The target is human Toll-like receptor 5 (TLR5): YKYDAYLCFSSKDFTWVQNALLKHLDTQYSDQNRFNLCFEERDFVPGENRIANIQDAIWNSRKIVCLVSRHFLRDGWCLEAFSYAQGRCLSDLNSALIMVVVGSLSQYQLMKHQSIRGFVQKQQYLRWPEDLQDVGWFLHKLSQQI

The starting nanobody, numbered sequentially like the target, is: EVQLVESGGGLVQPGGSLRLSCAASGFTFSDYAMGWFRQAPGQEREFVALISWSGGTTYYSDSAKGRFTISRDNAKNTVYLQMNSLKPEDTGVYFCAAVEYIYDSSGTYDYWGQGTQVTVSS

Predicted complex (target, then binder):
């Protein structure tokens, strides 16, 4: 794989993704970080259509991390990427898709979205902590799953 | 249009108390963590207090611990800062700020108020 993980997220969440995740996980942000990550704002090829870039990122990455926020759930491209990544996981026999819930989304609110419902019903997701004391634990747990 | 409007500032003697309020509009208040910052003349803006979107966790700067209490009322779209045992060093403009997801207490905030003046002098 070209990348350890593709981070799929709404562009409206980019500031949080950069400060919360990329600065701590991505080798291009620090050589002390562990992972070679892929994300749209840096790694997508200009001039190619967005679907082709999303599909290439999914197939060239060992893991797919979907950062499910209210903005993610309102973005048709993010939901299509989630569905496409699920299709890859079924053909791969190993779960490559990591779901992370971000923000004030309840399980009831998440269950309204068919694309993610299977993960939500099985509680197959990590949740970004509301308590800052748990951020270090979260980053360790996410790193173990990648 | 997003608006954060601070109120409750004023002149108070050392040892006194003030309660700041910040009324929010233009966004879903219960989805946002809320913070208070302050800025003295000639100094950088500094973190004072932060409250999570549910109100379940709070954080304070070292100078605020034990004297200040942050709280929120999601039904009224309002965050509060109760300031007790005020000192001249607490003088400054107090700003309300909002962010969807916290990753540290002094991080980047999406929205800022215009501020309310607090002056502590004898």
């Amino acid at each position: 794989y070209k990348y350890d993980a593709y981070l799929c997220f709404s562009s409206k969440d980019f500031t949080w993704v950069q400060n919360a995740l990329l600065k701590h996980l991505d080798t291009q942000y620090s050589d002390q970080n562990r992972f070679n990550l892929c994300f749209e704002e840096r790694d997508f090829v200009p001039g190619e259509n967005r679907i082709a870039n999303i599909q290439d990122a999914i197939w060239n990455s060992r893991k797919i991390v979907c950062l499910v926020s209210r903005h993610f759930l309102r973005d048709g491209w993010c939901l299509e990427a989630f569905s496409y990544a699920q299709g890859r996981c079924l053909s791969d026999l190993n779960s490559a898709l990591i779901m992370v819930v971000v923000g004030s989304l309840s399980q009831y609110q998440l269950m309204k979205h068919q694309s993610i419902r299977g993960f939500v019903q099985k509680q197959q997701y990590l949740r970004w902590p509301e308590d800052l004391q748990d951020v270090g634990w979260f980053l360790h747990k996410l790193s173990q799953q990648i | 249009e997003v608006q954060l409007v601070e109120s409750g500032g004023g002149l108070v003697q050392p040892g006194g108390s003030l309660r700041l309020s910040c009324a929010a509009s233009g966004f879903t208040f219960s989805d946002y963590a809320m913070g208070w910052f302050r800025q003295a003349p000639g100094q950088e803006r500094e973190f004072v207090a932060l409250i999570s979107w549910s109100g379940g966790t709070t954080y304070y700067s070292d100078s605020a611990k034990g004297r200040f209490t942050i709280s929120r009322d999601n039904a009224k779209n309002t965050v509060y800062l109760q300031m007790n045992s005020l000192k001249p060093e607490d003088t400054g403009v107090y700003f309300c700020a909002a962010v969807e997801y916290i990753y540290d207490s002094s991080g980047t905030y999406d929205y800022w108020g215009q501020g309310t003046q607090v002056t502590v002098s004898s």

All structures and shifts in binding described here are computed predictions, and none has been checked by measurement.

Briefly, what do p.Thr57Ser, p.Tyr59Asp and p.Ala98Arg together do to binding?

They are predicted to impair it greatly, so the starting design remains the parent sequence. In the binder's CDR2, Tyr59 hydrogen-bonds to target Asp131 and the backbone of Leu132, whereas Asp59 only rests against Leu132. Binder Ser57 lies against target Glu130 and Asp131, binder Ser54 loses its backbone hydrogen bond to Glu130, and the new Arg98 makes no lasting contact. Placing a carboxylate beside an acidic loop may be costly, but this mutant cannot separate the changes.

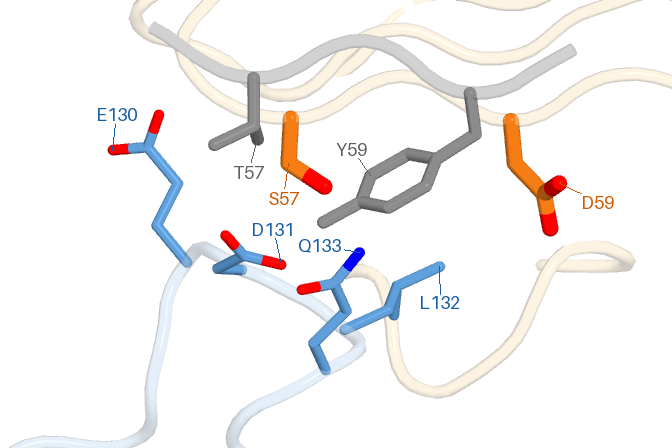
Changes p.Tyr59Asp and p.Thr57Ser beside target Glu130 to Gln133, with old side chains gray, new ones orange and target residues blue. Dashes in these pictures mark polar contacts in a single prediction; the discussion ignores those that don't recur across predictions.

Would p.Trp53His with p.Ser54Lys make the binder better?

Probably not; it looks far worse, and both are dropped. Binder Trp53 lies against target Ser104 and Glu130, while the smaller histidine only grazes Glu130. Binder Ser54 hydrogen-bonds to Glu130 through backbone and side chain, while lysine merely brushes Ser104. The binder's Ser52 and Asp31 also lose hydrogen bonds. A snug fit around Glu130 seems to be worth more than a positive charge nearby.

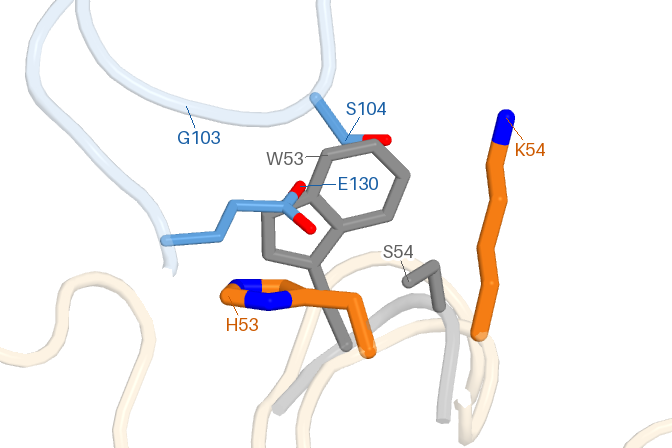
Changes p.Trp53His and p.Ser54Lys with target Gly103, Ser104 and Glu130.

In which direction does p.Tyr59Leu push binding?

Nowhere; predicted binding stays about level, and the parent sequence stands. Leucine has no hydroxyl, so the hydrogen bonds to target Asp131 and Leu132 give way to a faint touch on Leu132. Binder Tyr103 also loses its hydrogen bond to target Asn19. These bonds appear dispensable, which suggests that their loss at position 59 does not explain the first mutant.

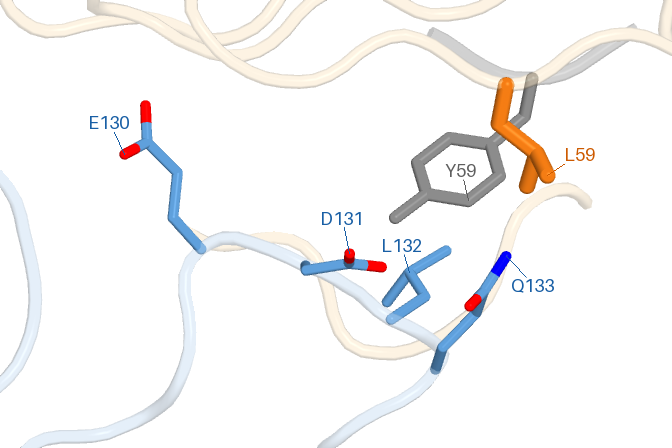
Change p.Tyr59Leu beside target Asp131, Leu132 and Gln133.

True or false: compared with the parent sequence, p.Tyr59Leu plus p.Ile102Met alters binding very little?

True, by prediction, and the pair is not kept. In the binder's CDR3, methionine does what isoleucine does, lying against target Leu132 and hydrogen-bonding through its backbone to target Trp128. A main-chain bond can survive a swap between similar hydrophobic side chains. Binder Leu59 again only skims Leu132.

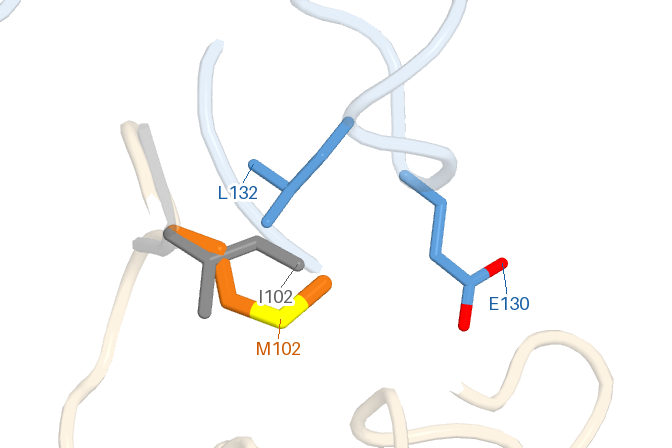
Change p.Ile102Met with target Glu130 and Leu132.

Is this binder improved by p.Ala33Tyr?

It appears so; modelled binding strengthens, and this mutant becomes the parent sequence. Ala33, in the binder's CDR1, has no stable contact, but tyrosine reaches target Glu130, settles against it and hydrogen-bonds to its backbone. CDR3 adjusts too: binder Tyr101 and Tyr103 gain contact with target Ser69 and Trp128, respectively. Binder Glu100 gives up target His71 but escapes the like charge of target Asp13. The benefit probably comes from filling unused space with a ring that also offers a hydroxyl.

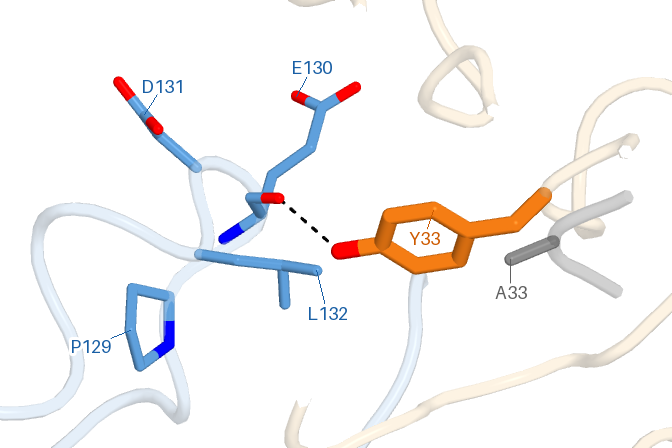
Change p.Ala33Tyr beside target Pro129 to Leu132.

Briefly, how do p.Thr57Ser and p.Ser106Glu affect binding?

They improve it slightly in the prediction, and both join the parent sequence. Binder Ser57 sits against target Asp131 just as threonine does, and binder position 106 has no regular partner before or after. Binder Tyr103 even loses its contact with target Trp128. The contacts do not explain this small gain, and neither change can claim it alone.

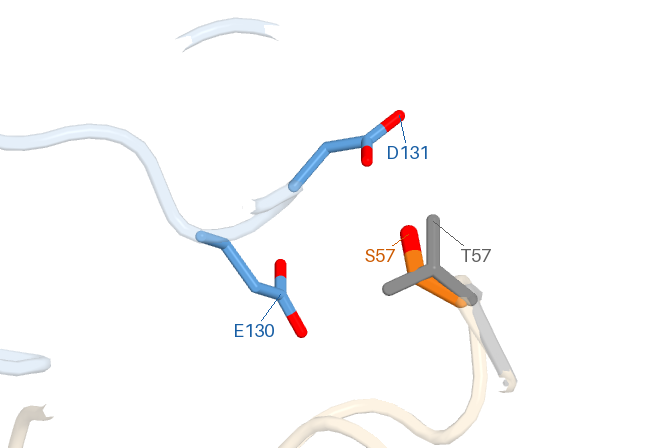
Change p.Thr57Ser with target Glu130 and Asp131.

Would p.Gly107Gln make a better binder?

Probably not; predicted binding is worse, so the parent sequence stays. Neither residue at binder position 107 holds on to the target, but contacts shift elsewhere. Binder Tyr59 loses its hydrogen bonds to target Asp131 and Leu132, and binder Tyr101 loses its bond to target Asp13. New contacts from the binder's Leu50 and Ser57 apparently do not compensate. Replacing a flexible glycine may alter how CDR3 sits in this particular sequence.

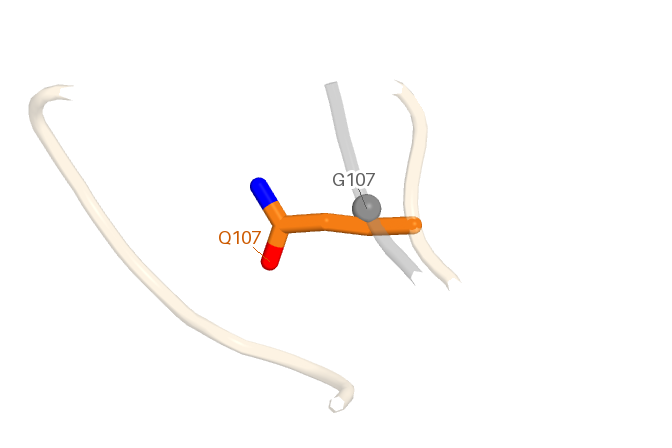
Change p.Gly107Gln, with no target residue near enough to draw.

Which way do p.Tyr59Leu, p.Ile102Met and p.Ser105Ala move binding?

Neither way; computed binding holds roughly steady, and the mutant is set aside. Binder Leu59 trades tyrosine's hydrogen bonds for packing against target Leu132 and Gln133, while binder Ser57 picks up a hydrogen bond to target Asp131. The binder's Met102 preserves isoleucine's contacts, and its Ala105, like serine, only brushes Leu132. Gains and losses along this target loop seem to cancel.

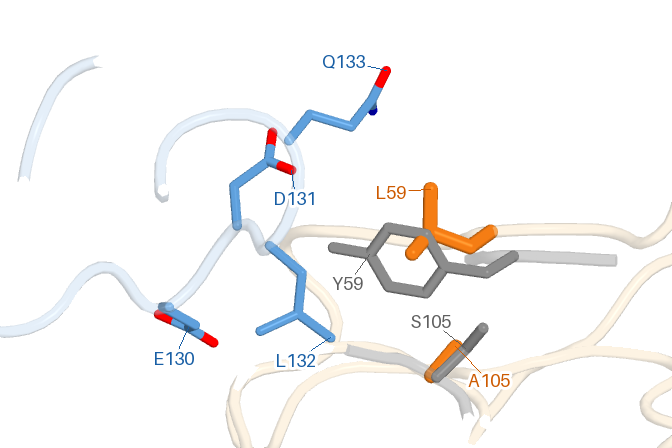
Changes p.Tyr59Leu and p.Ser105Ala near target Glu130 to Gln133.

True or false: combining p.Tyr59Leu, p.Ile102Met, p.Ser105Ala and p.Thr108Glu makes little difference to binding?

True in the model, so the parent sequence is retained. The first three positions make the same contacts as in the previous mutant, and binder Tyr33 adds a hydrogen bond to the backbone of target Pro129. Binder position 108 scarcely reaches target Thr15 as either threonine or glutamate. A charge on this rim can probably stay in water at little cost.

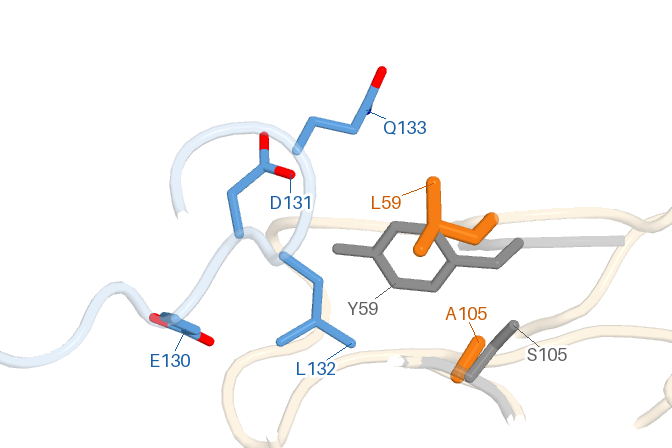
Changes p.Tyr59Leu and p.Ser105Ala in this mutant, with target Asp131, Leu132 and Gln133.

Is the binder improved by p.Ile102Met, p.Ser105Ala and p.Gly107Gln?

It appears so, though the predicted gain is slight, and all three enter the parent sequence. The backbone of binder Met102 now hydrogen-bonds to target Trp16 as well as Trp128. Binder Tyr101 gains a bond to the backbone of target Arg70 and leans on His71. Binder Leu50 meets target Leu132, while binder Tyr59 lets go of the target.

The new Ala105 and Gln107 make little or no contact themselves, so a resettling of CDR3 is a plausible cause. Since p.Gly107Gln alone is unfavorable, its effect seems to depend on its neighbors.

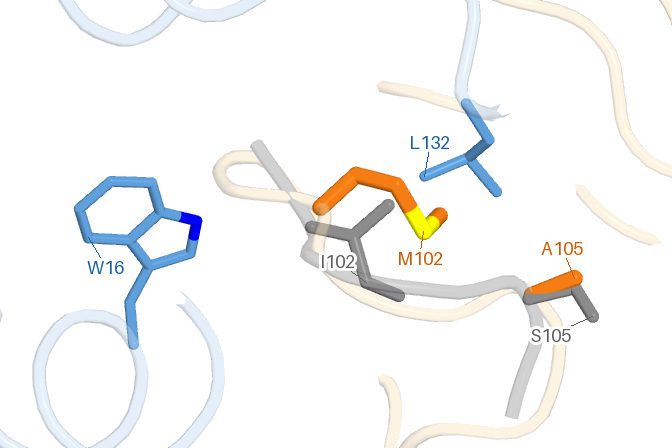
Changes p.Ile102Met and p.Ser105Ala with target Trp16 and Leu132.

In brief, what do p.Tyr59Leu and p.Met102Ile do to binding?

No real effect is predicted, and neither is adopted. Binder Leu59 grazes target Leu132, where tyrosine has no lasting contact, and binder Leu50 slips off that residue. The restored Ile102 keeps the backbone bonds to target Trp16 and Trp128, so the bond to Trp16 does not require methionine.

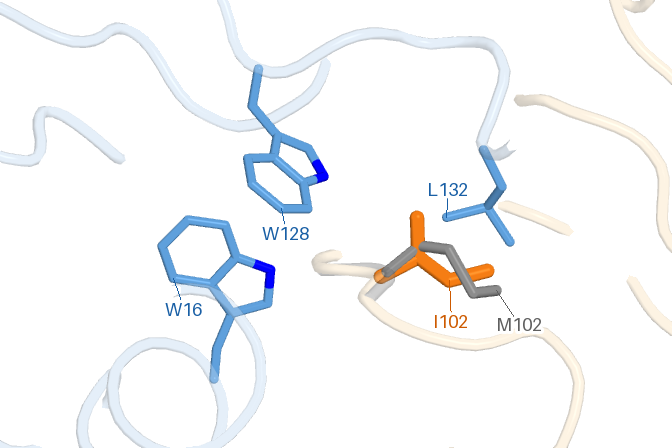
Change p.Met102Ile with target Trp16, Trp128 and Leu132.

Would p.Asp31Trp and p.Ser57Asn make the binder better?

Probably not; modelled binding looks unchanged, and the parent sequence carries on. Binder Trp31 still lies against target Arg70 but forfeits aspartate's salt bridge to it and its hydrogen bond to target Ser104. Meanwhile, the amide of binder Asn57 adds a hydrogen bond to target Asp131, and the binder's Trp53 and Tyr59 gain bonds to the same loop. One change may offset the other, or both may matter little.

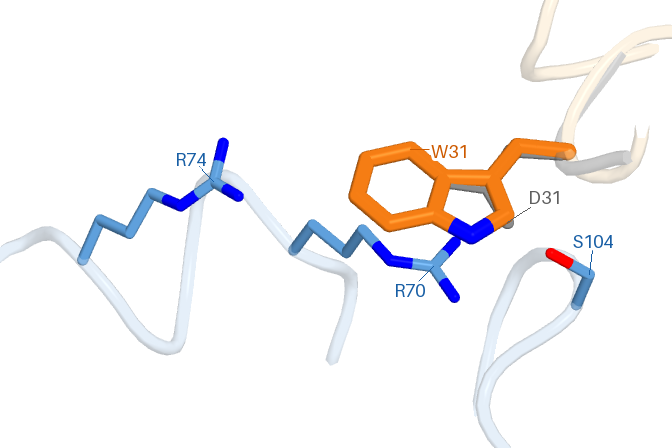
Change p.Asp31Trp with target Arg70, Arg74 and Ser104.

In which direction do p.Ser30Gln and p.Tyr103Ala push binding?

Downward, according to the prediction, and both are discarded. Binder Tyr103 covers Trp16, Asn19 and Ala20 on a target helix, whereas alanine no longer reaches Trp16. Binder Tyr101 also loses its hold on target Arg70 and His71. Binder position 30 only skims target Ser104 either way, so the missing aromatic ring is the likelier cause, although it is not tested alone.

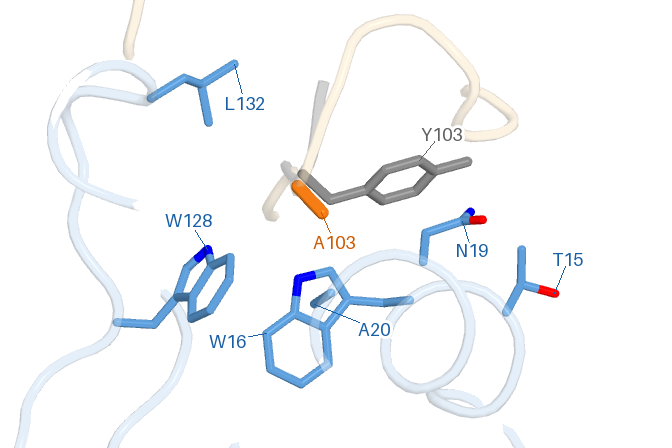
Change p.Tyr103Ala with target Trp16, Asn19, Ala20 and Trp128.

True or false: p.Tyr59Leu with p.Thr108Glu leaves binding much as it is?

True, as computed, and the parent sequence is kept. Binder Leu59 makes a glancing contact with target Leu132 while binder Leu50 loses its own. Neither threonine nor glutamate at binder position 108 engages the target steadily, which fits a tolerant site at the edge of the interface.

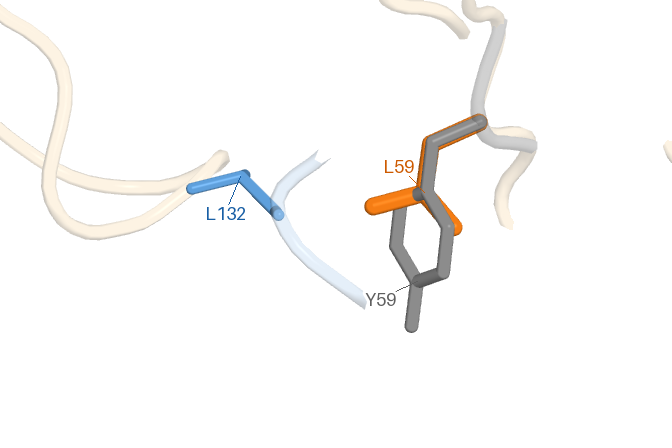
Change p.Tyr59Leu beside target Leu132.

Which design comes out best overall?

It is the one carrying p.Ala33Tyr, p.Thr57Ser, p.Ile102Met, p.Ser105Ala, p.Ser106Glu and p.Gly107Gln. It is predicted to bind far better than the starting nanobody, and its interface is modelled with confidence.

Its sequence is: EVQLVESGGGLVQPGGSLRLSCAASGFTFSDYYMGWFRQAPGQEREFVALISWSGGSTYYSDSAKGRFTISRDNAKNTVYLQMNSLKPEDTGVYFCAAVEYMYDAEQTYDYWGQGTQVTVSS

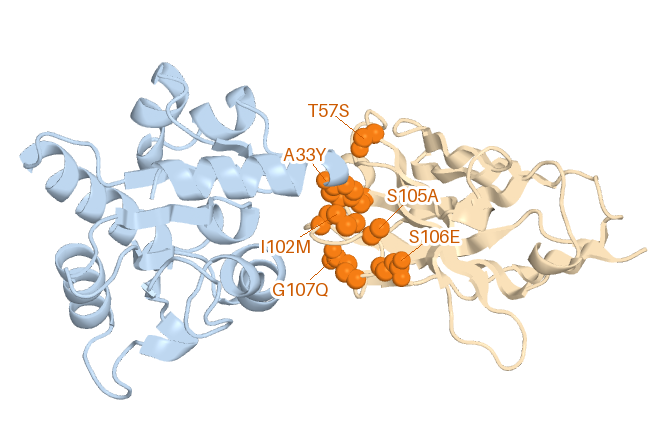
The whole final complex, with the target pale blue, the binder pale orange and side chains that differ from the start as orange spheres.

What does this target want from a binder?

The predictions favor a close, hydrogen-bonded fit around target Glu130, supplied by the binder's aromatic Tyr33 and Trp53 and its small Ser52 and Ser54. Tyrosine at 33 is the only change seen to help on its own. In the binder's CDR3, they favor aromatic rings at 101 and 103 against target Trp16 and its surroundings. Between those rings, either isoleucine or methionine can cover target Leu132 while its backbone bonds to Trp16 and Trp128.

Binder Asp31 pairs with target Arg70, although tryptophan is tolerated there alongside p.Ser57Asn. Leucine at binder position 59 and glutamate at 108 look neutral. The predictions argue against replacing binder Trp53 and Ser54 together with histidine and lysine, and against introducing Gln107 without its accompanying CDR3 changes. On evidence from combined changes only, they also disfavor trimming binder Tyr103 to alanine or placing aspartate at binder position 59, next to the target's acidic loop.